The target was a DUF4314 domain-containing protein from Actinomycetes, possibly represented here by a single domain. Its binding site combined a strand surface with neighbouring loops, presenting aromatic, aliphatic and acidic side chains to an 84-residue minibinder.

Target sequence: MTPGQRVRLIATSYPYTTLRPGVLGTVAFVDDLGTVHVDWDTGSNLGLIPGEDSWETLPTEKPEK

Starting binder: GNSSSSDLVPIIIPIPEPNGEPGNRIAAWVPASLSSRLREKIEELAEEVIEEELRRRGGVYSNELVKAVASKLSSRIKELLAAQ

The predicted pose of the binder on its target:
Amino acid sequence: MTPGQRVRLIATSYPYTTLRPGVLGTVAFVDDLGTVHVDWDTGSNLGLIPGEDSWETLPTEKPEK
Amino acid sequence: GNSSSSDLVPIIIPIPEPNGEPGNRIAAWVPASLSSRLREKIEELAEEVIEEELRRRGGVYSNELVKAVASKLSSRIKELLAAQ
């Protein structure tokens, strides 16, 4: 995961989140413990924990020519 | 050999957000075989690091806060486990 990648949430194990499946966000950083922090388009900063949460990365737009 | 490797399990560490979100969390990954005493020690260390970083930053939640907490915890947990 690299900062600036677009992601879509599939599922999260955190029951207190207000995020719903399908929400889009942009990866802000991956911390030194391995949590992927996302600036969700809804304004949330909920981190994604590998093995606990599911998400998909969205394809990078190909260069115009 | 075909042994079941020790699985890593997350210690979930809550980090409150000031924007009215229910909160965030990060995960520290430790061996599933870790003793209860050591898990509790790591949880206490995490709370101390979070409090310290919030105090250093005037109680302001930010990506910089989270980066600092994660970095310090990563180092301190590695030292703790290496000392066992």

The binder met this site chiefly through its second strand and second helix, and served as the first working design. All structures and binding effects were model predictions, which experiments might not reproduce.

## Glutamine at position 17

The first mutant had glutamine in place of Glu17, a binder loop residue that grazed the target's Asn45. The predicted effect was negligible. Gln17 hydrogen-bonded to Asn45, but this exposed bond presumably added little, and glutamate stayed.

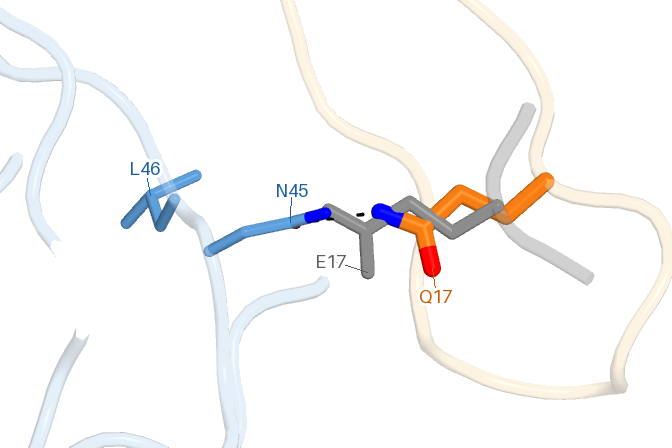
Glutamine (orange) in place of Glu17 (gray), with target Asn45 and Leu46 (blue). Throughout, dashed lines are the polar contacts of just the one model drawn; some don't hold up in repeat predictions, and the text doesn't count them.

## Alanine at position 25

Alanine was put in place of Arg25, a strand residue that packed against target Tyr14, Leu46 and Ile49, hydrogen-bonded to the Gly47 backbone and formed a salt bridge with Asp53. For predicted binding, this was severely detrimental. No reliable pose emerged, probably because a methyl group could supply neither arginine's long packing surface nor its charged tip.

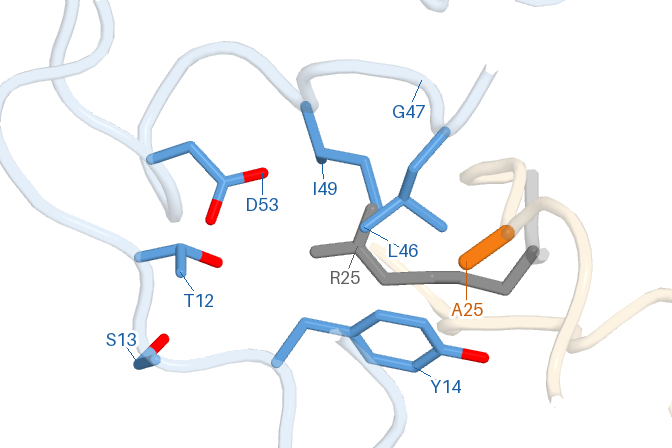
Alanine in place of Arg25, with target Tyr14, Leu46, Gly47, Ile49 and Asp53.

## Arginine at position 66

This mutant carried arginine in place of Val66, which lay against target Phe29 and His37 from the second helix. The replacement reduced predicted binding. Arg66 kept both contacts, reached Asn45 and paired with Asp39, but binder Ala28 lost target Leu33. Accommodating the longer side chain may have cost more than the salt bridge returned.

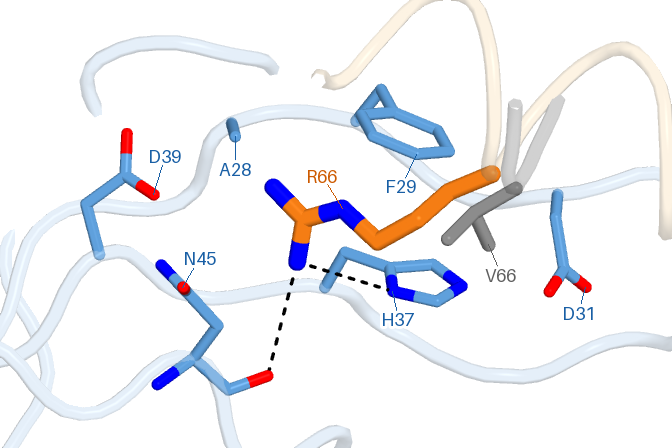
Arginine in place of Val66, with target Phe29, His37, Asp39 and Asn45.

## Methionine at position 22

Methionine was tried in place of Pro22, a loop residue resting on target Tyr16. The computed result was essentially a draw. Met22 exchanged that packing for a backbone hydrogen bond to Tyr14, apparently an even trade, and was not retained.

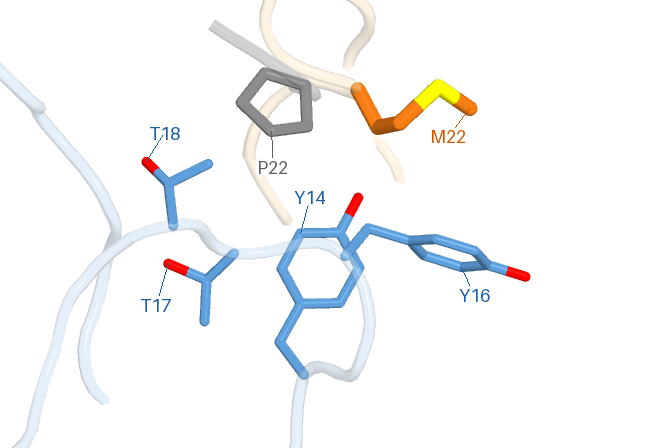
Methionine in place of Pro22, with target Tyr14 and Tyr16.

## Arginine at position 19

Arginine went in place of Asn19, a loop residue without a stable target contact. As far as modelled binding went, it was neutral. Arg19 likewise found no partner, so its charge probably had little to act on, and asparagine remained.

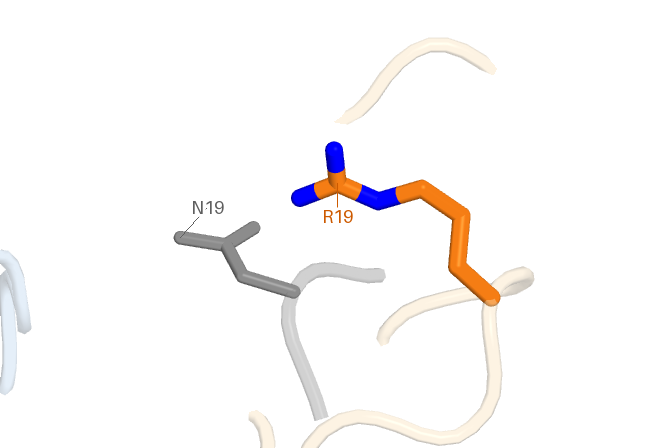
Arginine in place of Asn19, with the old binder overlaid on the new pose and no target residue near enough to show.

## Asparagine at position 22

The proline lying against target Tyr16 was revisited, with asparagine in place of Pro22. Predicted binding hardly changed, and proline was kept. Asn22 packed on Tyr16 and hydrogen-bonded to its backbone. Together with the methionine mutant, this suggested a permissive position.

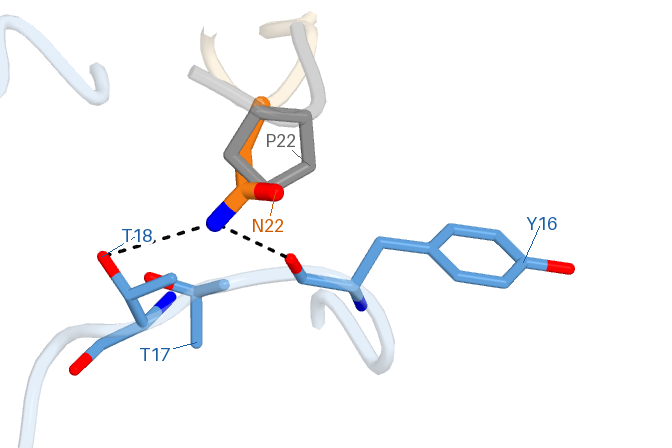
Asparagine in place of Pro22, with target Tyr16, Thr17 and Thr18.

## Aspartate at position 21

Aspartate was placed in the loop instead of Glu21, which had no lasting target contact. The predicted outcome was a tie, leaving the working design unchanged. Asp21 only brushed target Thr18, so the length of this acid seemed unimportant.

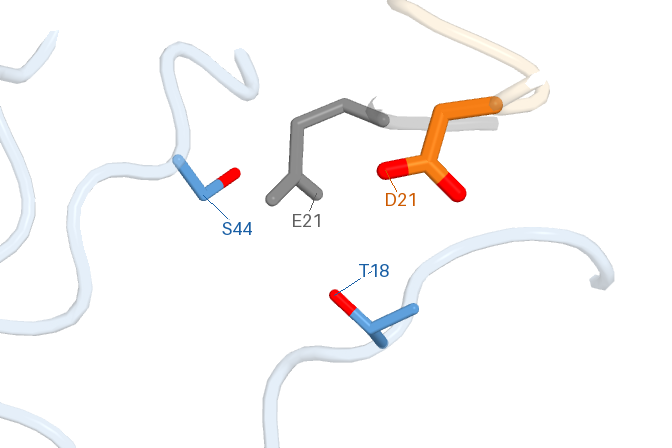
Aspartate in place of Glu21, with target Thr18 and Ser44.

## Phenylalanine at position 28

This mutant had phenylalanine in place of Ala28, a strand residue packed against target Leu33. The replacement was detrimental to predicted binding. Phe28 still met Leu33, and binder Ile12 and Arg25 gained contacts with target Ile49 and Thr12, respectively, but binder Ile26 lost target Thr35. The ring may have been too bulky for the strand to sit as before.

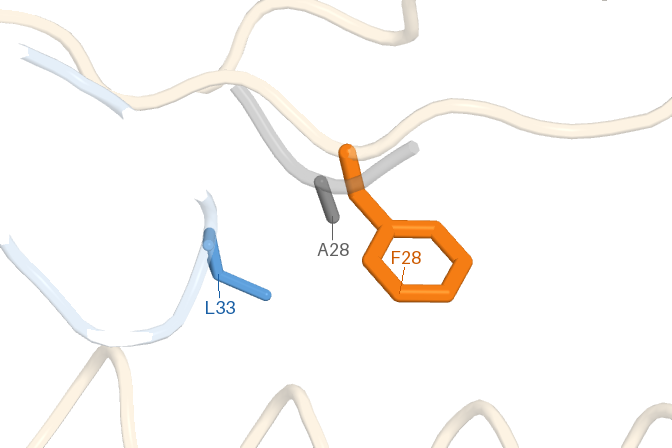
Phenylalanine in place of Ala28, with target Leu33.

## Proline at position 23

Proline was introduced in place of Gly23, a loop residue lightly touching target Tyr14 and Leu46. It did not appreciably alter predicted binding and was not adopted. Pro23 packed against Tyr16, suggesting that the loop could accept a compact, rigid residue.

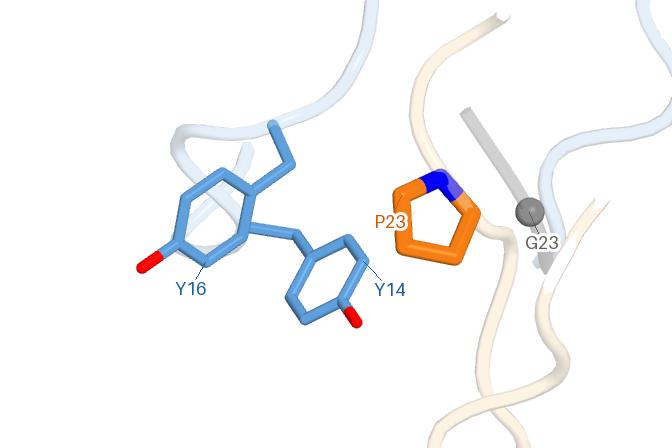
Proline in place of Gly23, with target Tyr14 and Tyr16.

## Aspartate at position 61

Aspartate stood in place of Tyr61, a loop residue in marginal contact with target Asn45. The models showed little difference in binding. Asp61 held no steady contact, implying that the ring had contributed little, though tyrosine remained in the working design.

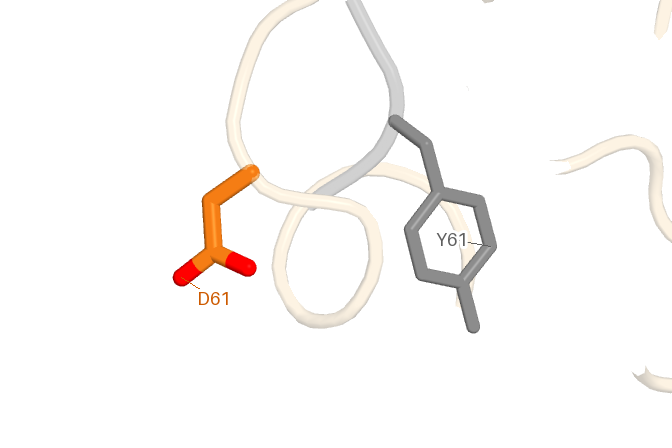
Aspartate in place of Tyr61, with the old binder overlaid on the new pose and no target residue within range.

## Histidine at position 73

Histidine was tested in place of Leu73, which packed from the second helix onto target Leu33. For binding, this was predicted to be harmful. His73 scarcely reached Leu33, binder Ala28 lost that residue, and binder Asn63 moved from target Phe29 to Asn45. A polar ring probably suited this hydrophobic cluster less well than leucine.

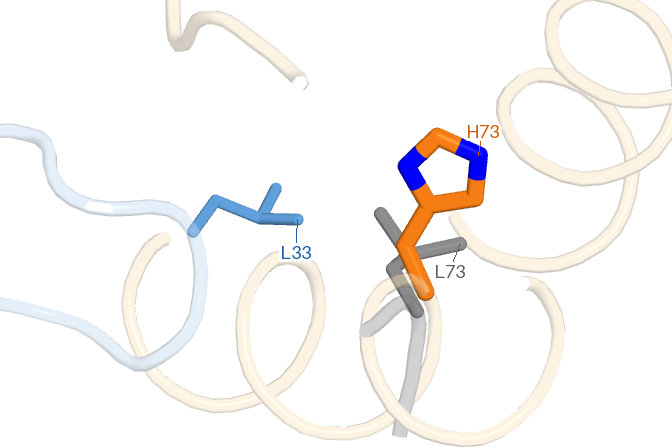
Histidine in place of Leu73, with target Leu33.

## Glutamate at position 70

This mutant carried glutamate in place of Ala70, a helix residue lying against target Asp31 and Leu33. Modelled binding weakened, and the complex could not be placed with confidence. A larger, acidic side chain would plausibly have crowded the surface and repelled Asp31.

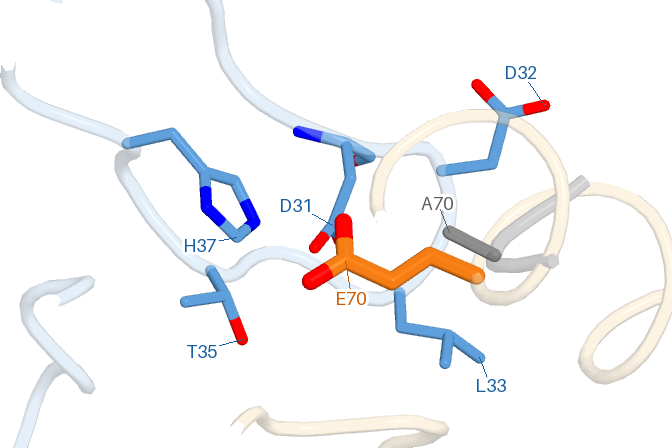
Glutamate in place of Ala70, overlaid on the earlier design's pose, with target Asp31, Asp32, Leu33, Thr35 and His37.

## Isoleucine at position 69

Isoleucine was put in place of Val69, a helix residue with no consistent target contact. The result was a predicted improvement, and this mutant became the working design. Ile69 made no steady contact either. However, binder Glu17 now packed on target Ser44 and hydrogen-bonded to it and to the Asn45 backbone, while binder Ile26 and Ala28 lost their packing on target Leu33, and Ile26 also on Thr35. The extra carbon may have adjusted the binder's internal packing and thus its seating.

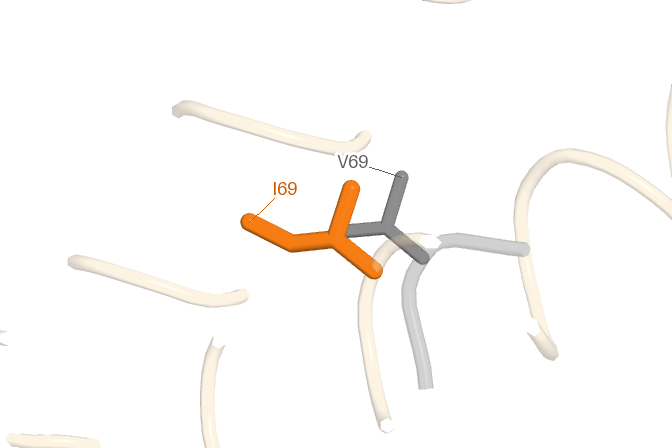
Isoleucine in place of Val69, with the old binder overlaid on the new pose and no target residue close enough to draw.

## Valine at position 26

Valine was tried in place of Ile26, a strand residue now only skimming target Asp31, Leu33, Thr35, His37 and Ile49. It was strongly detrimental to predicted binding. Val26 grazed only Leu33, and although the binder gained some packing elsewhere, Glu17 lost its contacts. Isoleucine may have filled space that mattered more than its light contacts implied.

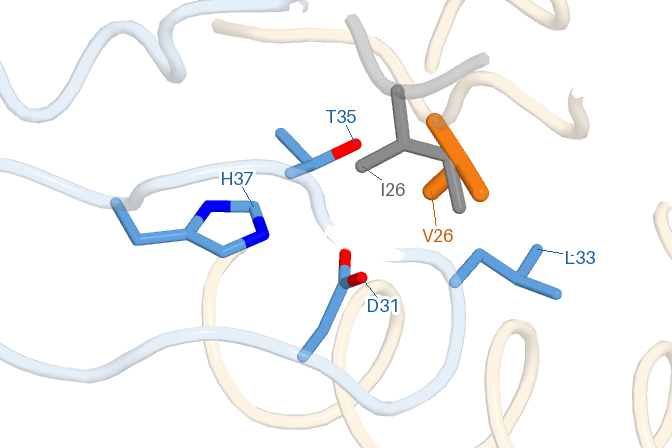
Valine in place of Ile26, with target Asp31, Leu33, Thr35 and His37.

## Valine at position 25

Valine went in place of Arg25, which still engaged target Tyr14, Leu46, Gly47, Ile49 and Asp53. Predicted binding fell sharply. The pose shifted, Val25 packed on Tyr14 and Tyr16, and the binder's Glu17 contacts disappeared. Like alanine, valine presumably lacked the reach and charge to hold Gly47 and Asp53.

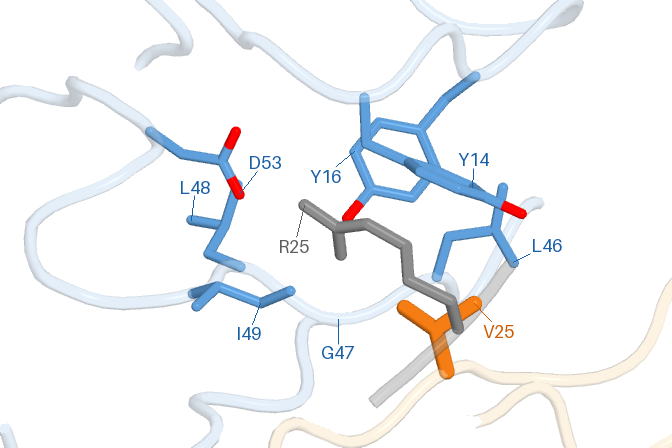
Valine in place of Arg25, with target Tyr14, Tyr16, Leu46, Gly47, Ile49 and Asp53.

## Glutamate at position 6

This mutant had glutamate in place of Ser6, an N-terminal loop residue without steady target contact. The computed effect on binding was a gain, and the replacement joined Ile69 in the working design. Glu6 found no stable partner on the target, so the contacts left the gain unexplained.

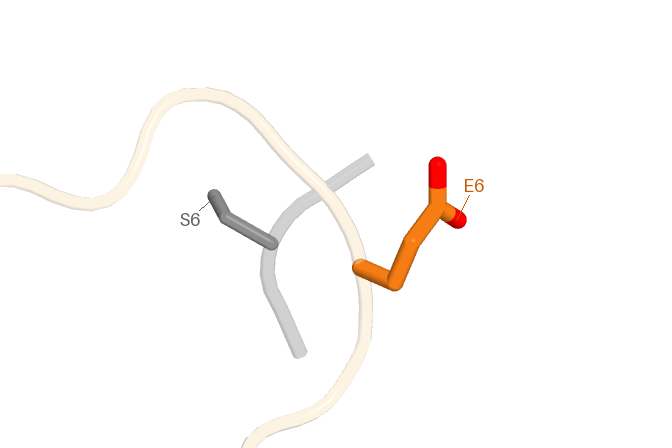
Glutamate in place of Ser6, with no target residue near enough to show.

## Leucine at position 23

Leucine was introduced in place of Gly23, which lightly touched target Tyr14, Tyr16, Thr17 and Leu46. For binding, it was predicted to be highly damaging. Leu23 gained no firm packing, binder Glu21 and Pro22 made new contacts with target Tyr16 and Tyr14, respectively, and binder Glu17 lost its hold. Since proline had been tolerated, albeit in the starting design, leucine's bulk may have displaced the loop.

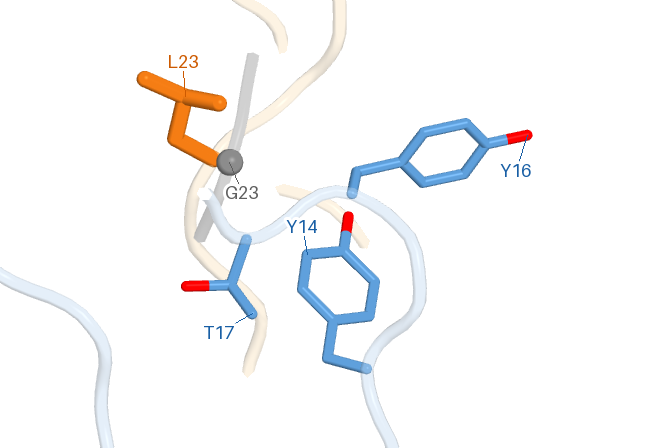
Leucine in place of Gly23, with target Tyr14, Tyr16 and Thr17.

## Threonine at position 77

Threonine was tested in place of Ile77, a helix residue now packed against target Leu33. It greatly reduced predicted binding. Thr77 made no stable contact, and the binder again lost its Glu17 interactions despite gains elsewhere. The smaller, polar side chain probably failed to cover Leu33.

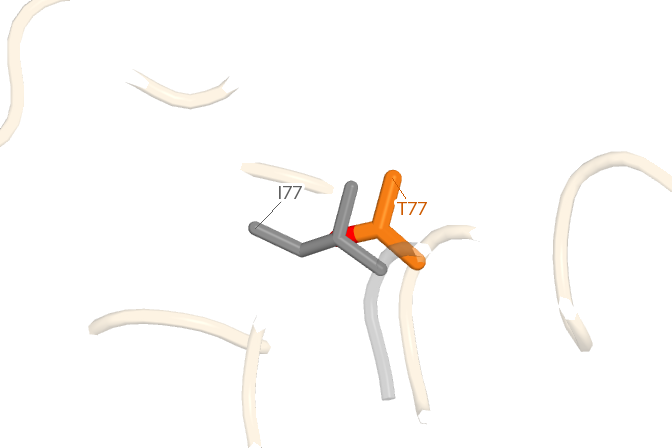
Threonine in place of Ile77, with the old binder overlaid on the new pose and no target residue within range.

## The resulting design

The best design combined isoleucine in place of Val69 with glutamate in place of Ser6. Its predicted binding was far better than that of the starting binder, and its interface was modelled with confidence.

Final binder: GNSSSEDLVPIIIPIPEPNGEPGNRIAAWVPASLSSRLREKIEELAEEVIEEELRRRGGVYSNELVKAIASKLSSRIKELLAAQ

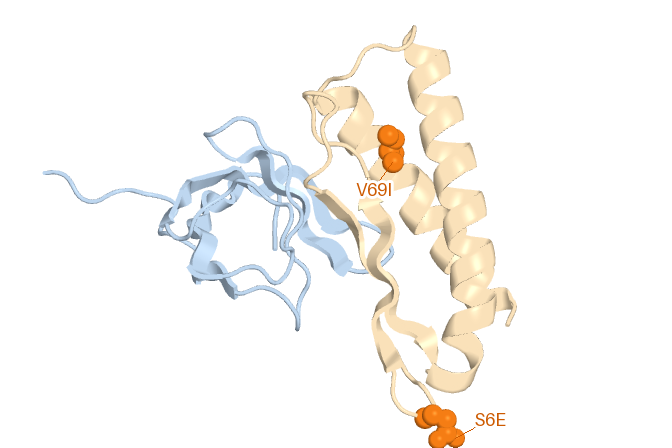
The final complex, with the target pale blue, the binder pale orange, and Glu6 and Ile69 as orange spheres.

The predictions favored arginine at binder position 25, long enough to pack against target Tyr14, Leu46 and Ile49 while bonding to Gly47 and Asp53. Nearby, binder Asn24 bonded to the target backbone at Asn45 and Gly47, and binder Glu17 held target Ser44 and Asn45. Along the helix, binder Asn63 and Lys67 met target Asp39, and binder Ser74 and Ser75 bonded to target Asp32, although these positions were never varied.

The models also preferred aliphatic side chains near target Leu33, namely binder Ile26, Leu73 and Ile77, and small ones at binder positions 23, 28, 66 and 70. They disfavored shortening Arg25 or Ile26, polar replacements at 73 or 77, bulk at 23, 28 or 66, and an acid at 70 facing target Asp31. Extra hydrogen bonds or salt bridges did not by themselves improve predicted binding, and both gains came from residues with no steady contact with the target.